Shaping an antibody against a bacterial HEAT repeat protein

A phenylalanine stands out on the surface of our target, a bacterial HEAT repeat domain-containing protein. With a leucine and a valine on the same helix, it forms a hydrophobic strip bordered mostly by acidic residues.

The target sequence is: MKKEVSDRELKKIVADFLEMGHVDNIFEMFKRDKSYYCWTGELLDDERFGVRLGITVLFEELKLHCEDDIHLAVDSLCNALKESPPHVRGDAVNILGIIGSEDALVCVRNALEDDSPQVREVAKDVLEECE

The starting antibody Fv is: VH: QVQLQESGPGLVAPSQSLSITCTVSGFPRTAHFDNWVRQPPGKGLEWLGMIITAVYKFYNSALKSRLSISKDNSKSQVFLKMNSLHTDDTARYYCARENNLYMDYWGQGTTVTVSS VL: DIVLTQSPASLSASVGETVTITCRASGNIYNALAWYQQKQGKSPQLLVYYASNLEDGVPSRFSGSGSGTQYSLKINSLQPDDFGSYYCQHQDEWMTFGGGTKLEIK

A model of the two together, with the target as the first chain:
């Protein structure tokens, strides 16, 4: 394996771009190669709020322009609901609400029972908007 | 050109409710997050809350029970409502556009005086 | 919740002097710190973002620096137009401001 950027290296670069506000570069990256959607939950698991906010902005843009593809992130985001700190789980619930597919909303409904009051509140608000 | 303009009631009695409208222009209606910040006379800046999506919002915890932030992208408007006003709520109220963790455009602010 | 402690609360200086205002965060904020200038009677204006990047149109005599929990705004060759209040700011799920520094020209 020579001269190729590893997935780990690329994930770090993506997170750095999101923190710096370069969401448009990441939008074009996801638009060109849909395999990156499965990284969403892993990218969201970042202690820097700027990265998590950047992913929210990214998915607002993807919802508008790539609606047929955004469901590809659902499994990754649902896994984040099991494995991440409460702040990350709240962001995951919000993004699942942006996606809005039936499989996304199953995970949002499960978050009504989350240990964190903040996560439960986000889940409630998302479901009220979708109903 | 990005512009934000607050419009509020001016004078409000204690125990009543405050409603302020921020009208925004010069950027896409769905492509921004909005913050509300207030400044009591002679004092510093106090963040009130932000709205990311119609359902994803954050509030200053000390004020959360009295605050509601909403938006209507079709009208390019963001709304602040505060209940149970006290004279300490007298302040200049600003809306500001967020660009990735910082506020690059601010409205001119609107002064709200809470007095009987 | 991150708390920003800004110092000094007020400062008097003469035109041509160099001043430094500091902002200490209660925990690591990863350079996610902005500085705002507020002239009397006006709205705040962004000066510096991401600790050290100057906003377009801000004179180069302003500079931001720092990392971790310690941040500074430096104003070289102070001009009459520089007086007013200065605020540091950080955003996580919560936005917080420093208490402000009032800069008065002697």
């Amino acid at each position: 394996m020579k001269k190729e950027v590893s997935d780990r290296e690329l994930k770090k670069i993506v997170a750095d771009f999101l923190e710096m506000g370069h969401v448009d570069n990441i939008f074009e990256m996801f638009k060109r190669d849909k395999s990156y959607y499965c990284w969403t939950g892993e990218l969201l698991d970042d202690e820097r709020f700027g990265v998590r906010l950047g992913i929210t902005v990214l998915f607002e843009e993807l919802k508008l322009h790539c609606e047929d593809d955004i469901h590809l992130a659902v499994d990754s985001l649902c896994n984040a609901l099991k494995e991440s700190p409460p702040h990350v789980r709240g962001d995951a619930v919000n993004i699942l609400g942006i996606i809005g597919s039936e499989d996304a909303l199953v995970c949002v409904r499960n978050a009504l029972e989350d240990d964190s009051p903040q996560v439960r509140e986000v889940a409630k608000d998302v479901l009220e908007e979708c109903e | 050109q990005v512009q934000l303009q607050e419009s509020g009631p001016g004078l409000v009695a204690p125990s009543q409710s405050l409603s302020i409208t921020c009208t925004v222009s010069g950027f896409p209606r769905t492509a921004h997050f909005d913050n509300w910040v207030r400044q009591p006379p002679g004092k510093g800046l106090e963040w009130l809350g932000m709205i990311i999506t119609a359902v994803y919002k954050f509030y200053n915890s000390a004020l959360k029970s009295r605050l509601s932030i909403s938006k209507d992208n079709s009208k390019s408007q963001v709304f602040l409502k505060m209940n149970s006003l006290h004279t300490d709520d007298t302040a200049r109220y600003y809306c500001a556009r967020e660009n990735n963790l910082y506020m690059d455009y601010w409205g001119q602010g609107t002064t709200v005086t809470v007095s009987s | 919740d991150i708390v920003l402690t800004q110092s000094p609360a007020s400062l008097s200086a003469s035109v041509g002097e160099t001043v430094t205002i500091t902002c200490r965060a209660s925990g690591n904020i990863y350079n996610a710190l902005a500085w705002y200038q507020q002239k009397q009677g006006k709205s705040p204006q962004l000066l510096v973002y991401y600790a050290s990047n100057l906003e377009d149109g801000v004179p180069s005599r302003f500079s931001g620096s720092g990392s971790g929990t310690q941040y500074s705004l430096k104003i070289n060759s102070l001009q009459p137009d520089d007086f007013g209040s200065y605020y540091c700011q950080h955003q996580d799920e919560w936005m917080t401001f420093g208490g402000g520094t009032k800069l008065e020209i002697k």

All structures and effects on binding here are computed, not measured. HC and LC mark the antibody's heavy and light chains, each numbered sequentially, and residues without either mark belong to the target. At the start, the third LC loop gathers around that phenylalanine, Phe49, while HC Phe33 covers Leu53 and Val57.

Does a variant with valine in place of HC Ala31 and leucine in place of HC Ile52 hold the target more tightly? Seemingly yes, by a large predicted margin, and both mutations are carried forward. The alanine only grazed Glu61, whereas valine rests against Glu61 and Val57. The leucine gives up Leu53 and just reaches Thr56, and HC Phe33 loses Val57. Valine's extra hydrophobic bulk may explain the gain, but this step cannot separate the two mutations.

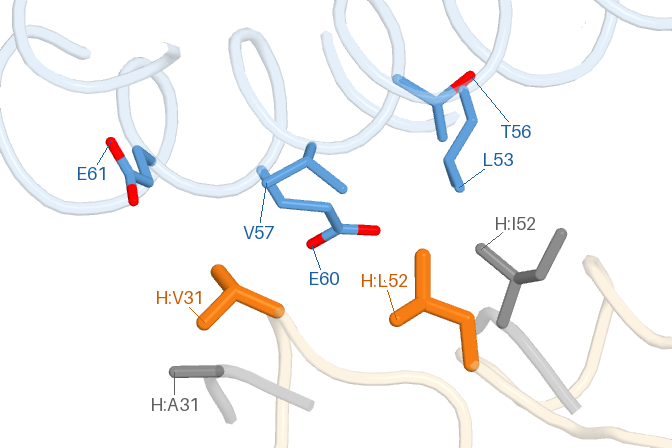
HC Val31 and HC Leu52 are shown with Leu53, Thr56, Val57 and Glu61, with old side chains gray, new ones orange and target residues blue. Each close-up shows one of several predicted models, with close polar atoms joined by dashes; only those that persist from model to model count as bonds in the text.

Are serine in place of LC Ala32 and lysine in place of LC Gln91 likely to harm binding? Yes, the predicted harm is large. The alanine had no stable contact, but the glutamine lay against Phe49, where a charge may be hard to bury. The variant cannot be placed reliably on the target, so this remains a guess.

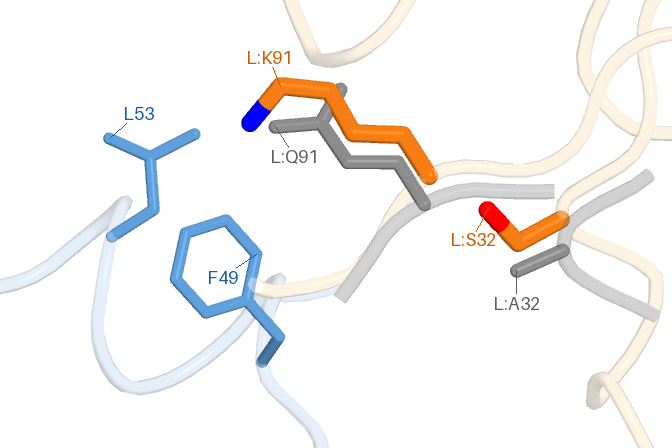
LC Lys91 and LC Ser32 are shown with Phe49 and Leu53.

Would skipping phenylalanine in place of HC Thr53 and aspartate in place of LC Glu93 mean missing a better binder? No, predicted binding falls sharply, and no dependable complex emerges. The threonine brushed Glu60, while the glutamate touched Phe49 and formed a salt bridge with Arg52. The ring may be too bulky, or the aspartate too short.

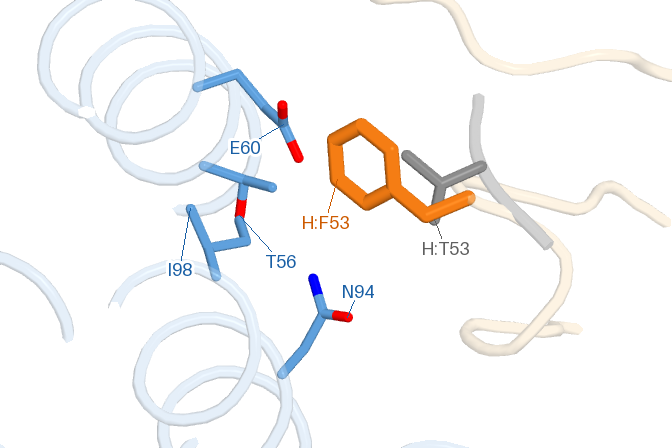
Phenylalanine in place of HC Thr53 is shown with Thr56, Glu60, Asn94 and Ile98.

With glutamate in place of HC Thr53 and threonine in place of HC Asn100, does the antibody attach better? No, it is predicted to attach far less well, and its placement is uncertain. Glutamate could repel nearby Glu60. Threonine may also fail to reproduce the asparagine's hydrogen bond to the Glu19 backbone and its fit against Gly21.

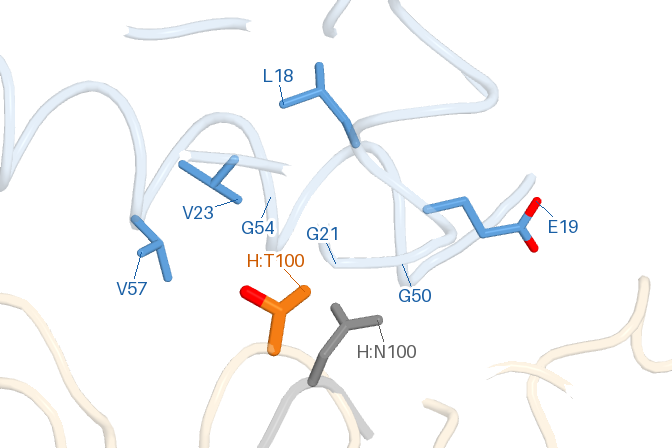
Threonine in place of HC Asn100 is shown with Leu18, Glu19 and Gly21.

Do aspartate in place of HC Leu52 and glutamate in place of LC Asp92 tighten the hold? Seemingly not; the modelled grip loosens greatly, leaving no trustworthy arrangement to inspect. The leucine skimmed Thr56, and the original LC aspartate leaned on Phe49. A new charge beside the hydrophobic strip is one plausible cost.

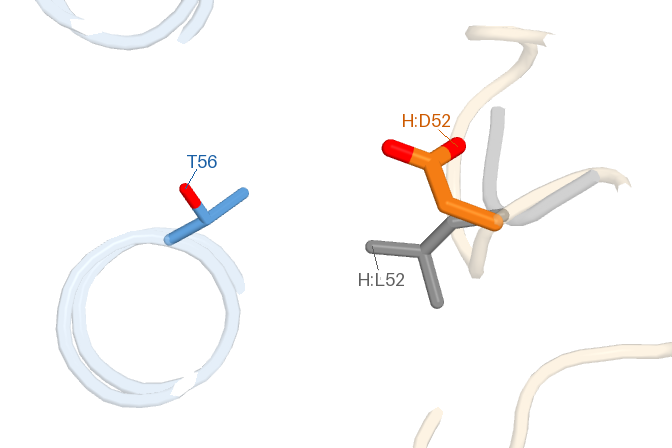
Aspartate in place of HC Leu52 is shown with Thr56, with the variant laid onto the earlier design's pose.

Are isoleucine in place of HC Phe33 and proline in place of HC Ala54 likely to be harmful? No, the predicted benefit is large, and this becomes the best design so far. Isoleucine meets both Leu53 and Val57, where the ring met only Leu53. Proline keeps alanine's contact with Glu129 and may stiffen the loop. Nearby, HC Thr30 gains Leu64, HC Leu52 gains Val57, and HC Val31 trades Val57 for Glu60, while HC Met50 loses Phe49 and HC Val55 loses Val126. The loops seem to resettle, and neither mutation can claim the credit alone.

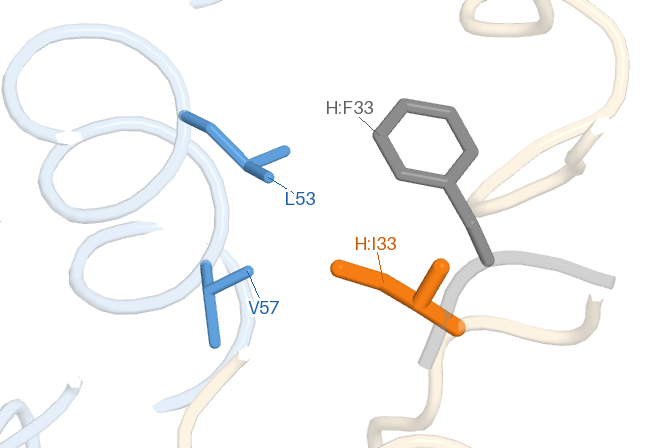
Isoleucine in place of HC Phe33 is shown with Leu53 and Val57.

Would we miss a better binder by dropping isoleucine in place of HC Pro54 and leucine in place of LC Glu93? No, computed binding declines steeply. HC position 54 still touches Glu129 and LC position 93 still touches Phe49, so the contacts do not explain the loss.

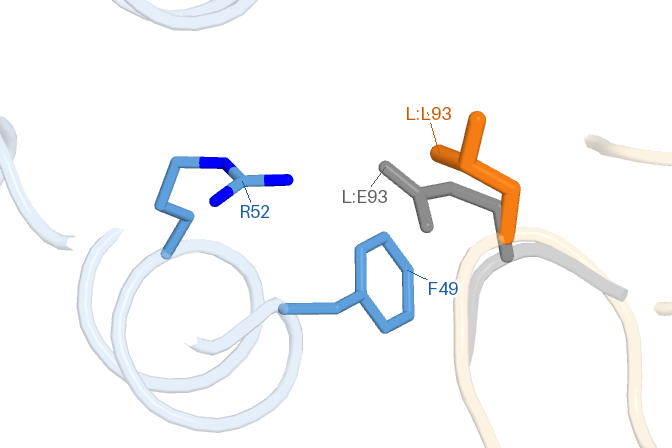
Leucine in place of LC Glu93 is shown with Phe49 and Arg52.

Is attachment better with proline in place of HC Thr30 and leucine in place of LC Ile29? No, it is predicted to be about as before, and neither is kept. Proline takes over threonine's contact with Leu64. Leucine grazes Glu19 where isoleucine had no lasting partner, which probably adds little.

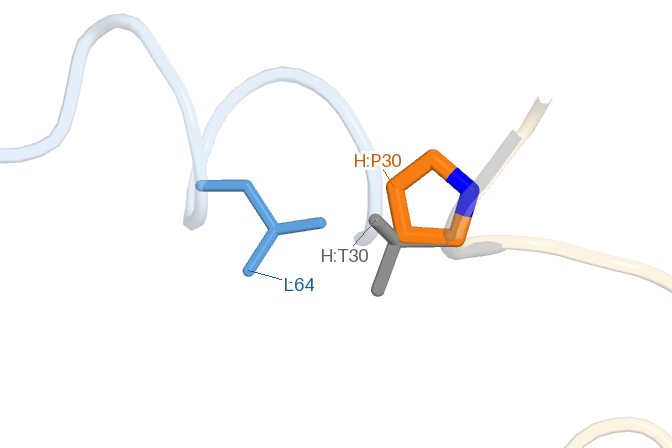
Proline in place of HC Thr30 is shown with Leu64.

Does the antibody hold on more tightly with asparagine in place of HC Tyr102 and threonine in place of LC Asp92? Seemingly not; its predicted grip stays similar, so the best design so far stands. Tyrosine's hydrogen bond to the Glu19 backbone gives way to a faint touch on Met20, suggesting that this bond is dispensable. Threonine, like aspartate, only skims Phe49.

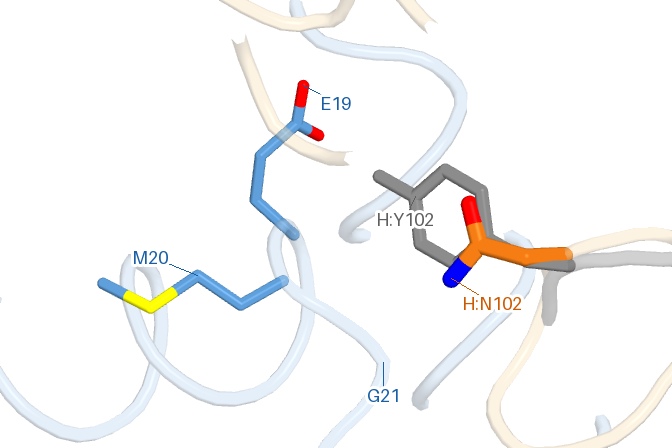
Asparagine in place of HC Tyr102 is shown with Glu19, Met20 and Gly21.

Is binding likely to suffer from arginine in place of HC Tyr56 and phenylalanine in place of LC Asp92? Yes, it is expected to suffer badly. Arginine reaches Asn94 and forms a salt bridge with Asp91, but abandons tyrosine's contacts with Leu53 and Thr56. Phenylalanine adds contacts with Glu47 and Arg48 and a backbone hydrogen bond to Phe49. Meanwhile, HC Leu52 loses Val57 and LC Glu93 loses Phe49. Although some packing returns elsewhere, the gains may not repay what is lost along the strip.

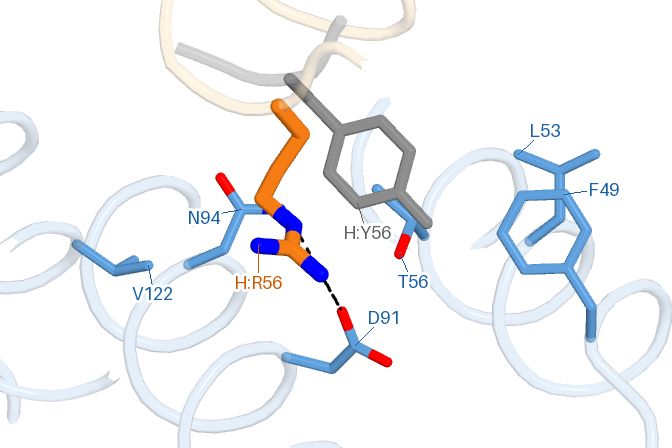
Arginine in place of HC Tyr56 is shown with Leu53, Thr56, Asp91 and Asn94.

Would leaving out glycine in place of LC Asp92 and tyrosine in place of LC Glu93 cost us a better binder? No, predicted binding is much weaker. Glycine still brushes Phe49, and tyrosine keeps glutamate's contact with that ring while adding a hydrogen bond to Arg52. These contacts do not account for the decline, though glycine might loosen the loop.

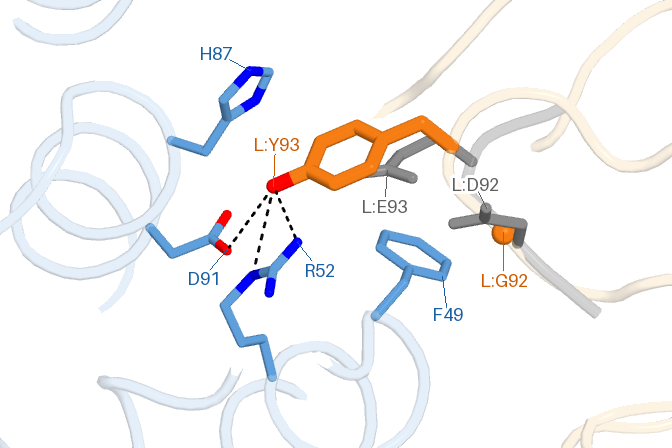
LC Tyr93 and LC Gly92 are shown with Phe49, Arg52, His87 and Asp91.

Does the antibody attach better with asparagine in place of HC Val55 and tryptophan in place of LC Gln91? No, modelled attachment is far poorer. Valine lay against Asp125 and Glu129, whereas asparagine offers only a hydrogen bond to Glu129. Tryptophan presses on Phe49 and Leu53, which glutamine now scarcely reaches. Either valine's packing matters or the large ring fits awkwardly, though neither idea is tested alone.

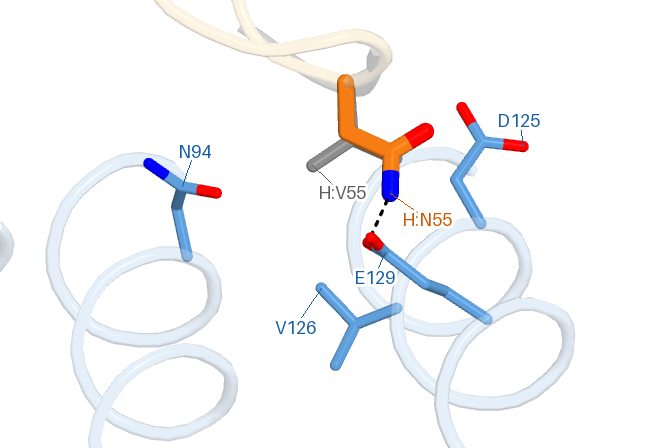
Asparagine in place of HC Val55 is shown with Asp125, Val126 and Glu129.

Is the hold tighter with serine in place of HC Met50 and lysine in place of HC Pro54? Seemingly not; the predicted grip loosens. Serine loses methionine's light touch on Leu53, while lysine stays against Glu129 and adds a salt bridge to it. Shrinking the methionine may remove support beneath the interface.

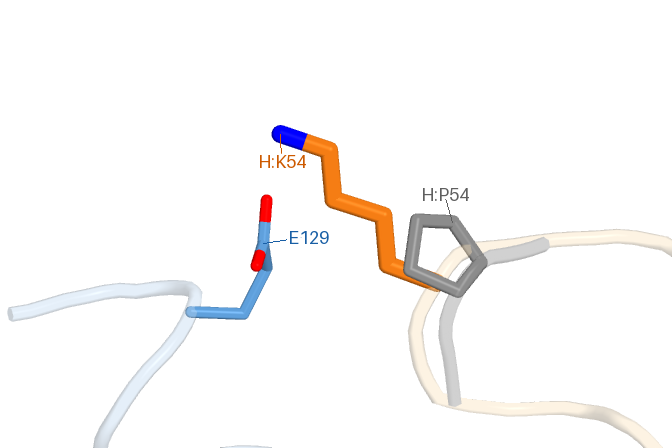
Lysine in place of HC Pro54 is shown with Glu129.

Is lysine in place of HC Pro54 likely to be harmful when paired with tyrosine in place of LC Asp92? No, the pair is predicted to be neutral, and it is not kept. Lysine touches Glu129, this time without a salt bridge. Tyrosine gains Glu47, Arg48 and a backbone hydrogen bond to Phe49, whose contact with LC Glu93 gives way to one with HC Met50. This casts suspicion on serine in the previous step, unless tyrosine is offsetting a cost of lysine.

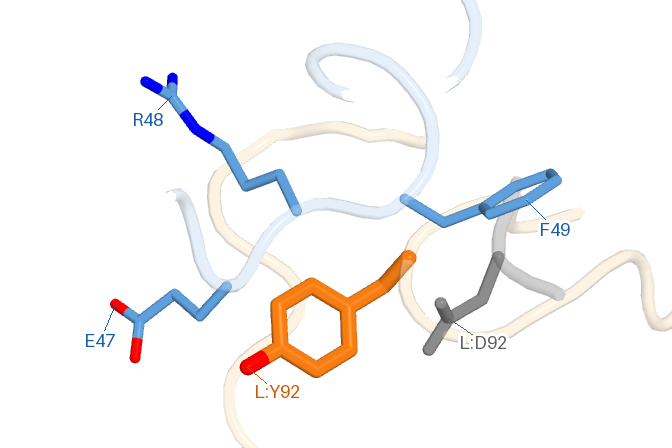
Tyrosine in place of LC Asp92 is shown with Glu47, Arg48 and Phe49, with the old binder laid onto the new pose.

Would passing over asparagine in place of LC Tyr30 and threonine in place of LC Asp92 mean missing a better binder? No, computed binding is about the same, and neither is adopted. Asparagine retains Arg48 but exchanges tyrosine's hydrogen bond with Glu47 for one with Glu19, which LC Ala32 now also touches. Threonine again only grazes Phe49. The exchange seems roughly even.

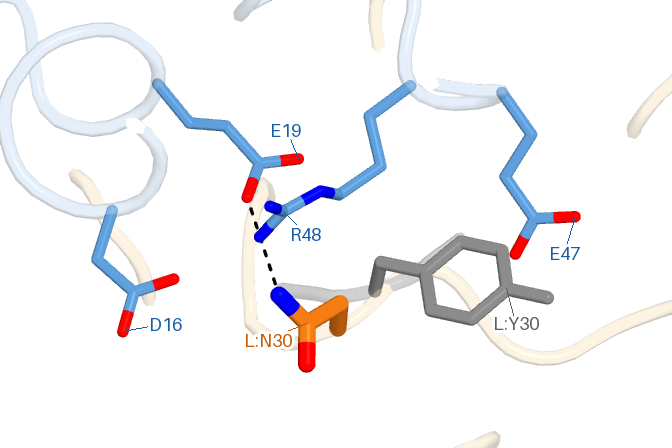
Asparagine in place of LC Tyr30 is shown with Glu19, Glu47 and Arg48.

The best design overall comes from the sixth step. It carries HC Val31, HC Ile33, HC Leu52 and HC Pro54, and is predicted to bind far better than the start.

Its sequence is: VH: QVQLQESGPGLVAPSQSLSITCTVSGFPRTVHIDNWVRQPPGKGLEWLGMILTPVYKFYNSALKSRLSISKDNSKSQVFLKMNSLHTDDTARYYCARENNLYMDYWGQGTTVTVSS VL: DIVLTQSPASLSASVGETVTITCRASGNIYNALAWYQQKQGKSPQLLVYYASNLEDGVPSRFSGSGSGTQYSLKINSLQPDDFGSYYCQHQDEWMTFGGGTKLEIK

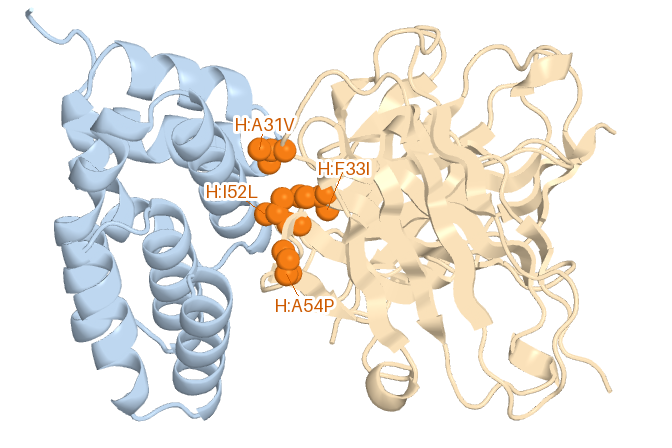
The final complex shows the target in pale blue and the binder in pale orange, with side chains that differ from the start as orange spheres.

So what does this target want? The predictions favor medium-sized hydrophobic side chains along its helix: HC Ile33 on Leu53 and Val57, HC Leu52 on Thr56 and Val57, and HC Val31 against Glu60 and Glu61. Aromatic rings extend the cover, with HC Tyr56 on Leu53 and Thr56 and HC Phe58 on Phe49, while compact HC Pro54 and HC Val55 meet Glu129. At the rim, HC Asn100 fits against Gly21 and LC Tyr50 hydrogen bonds to Glu19. HC positions 30 and 102 and LC positions 29, 30 and 92 tolerate some change.

The predictions also favor keeping small HC Thr53, polar LC Gln91 and acidic LC Glu93, since every variant replacing them fares much worse, although always alongside another mutation. With the same caveat, they argue against adding charge beside the hydrophobic strip, shrinking HC Met50, or trading existing packing for a new salt bridge or hydrogen bond.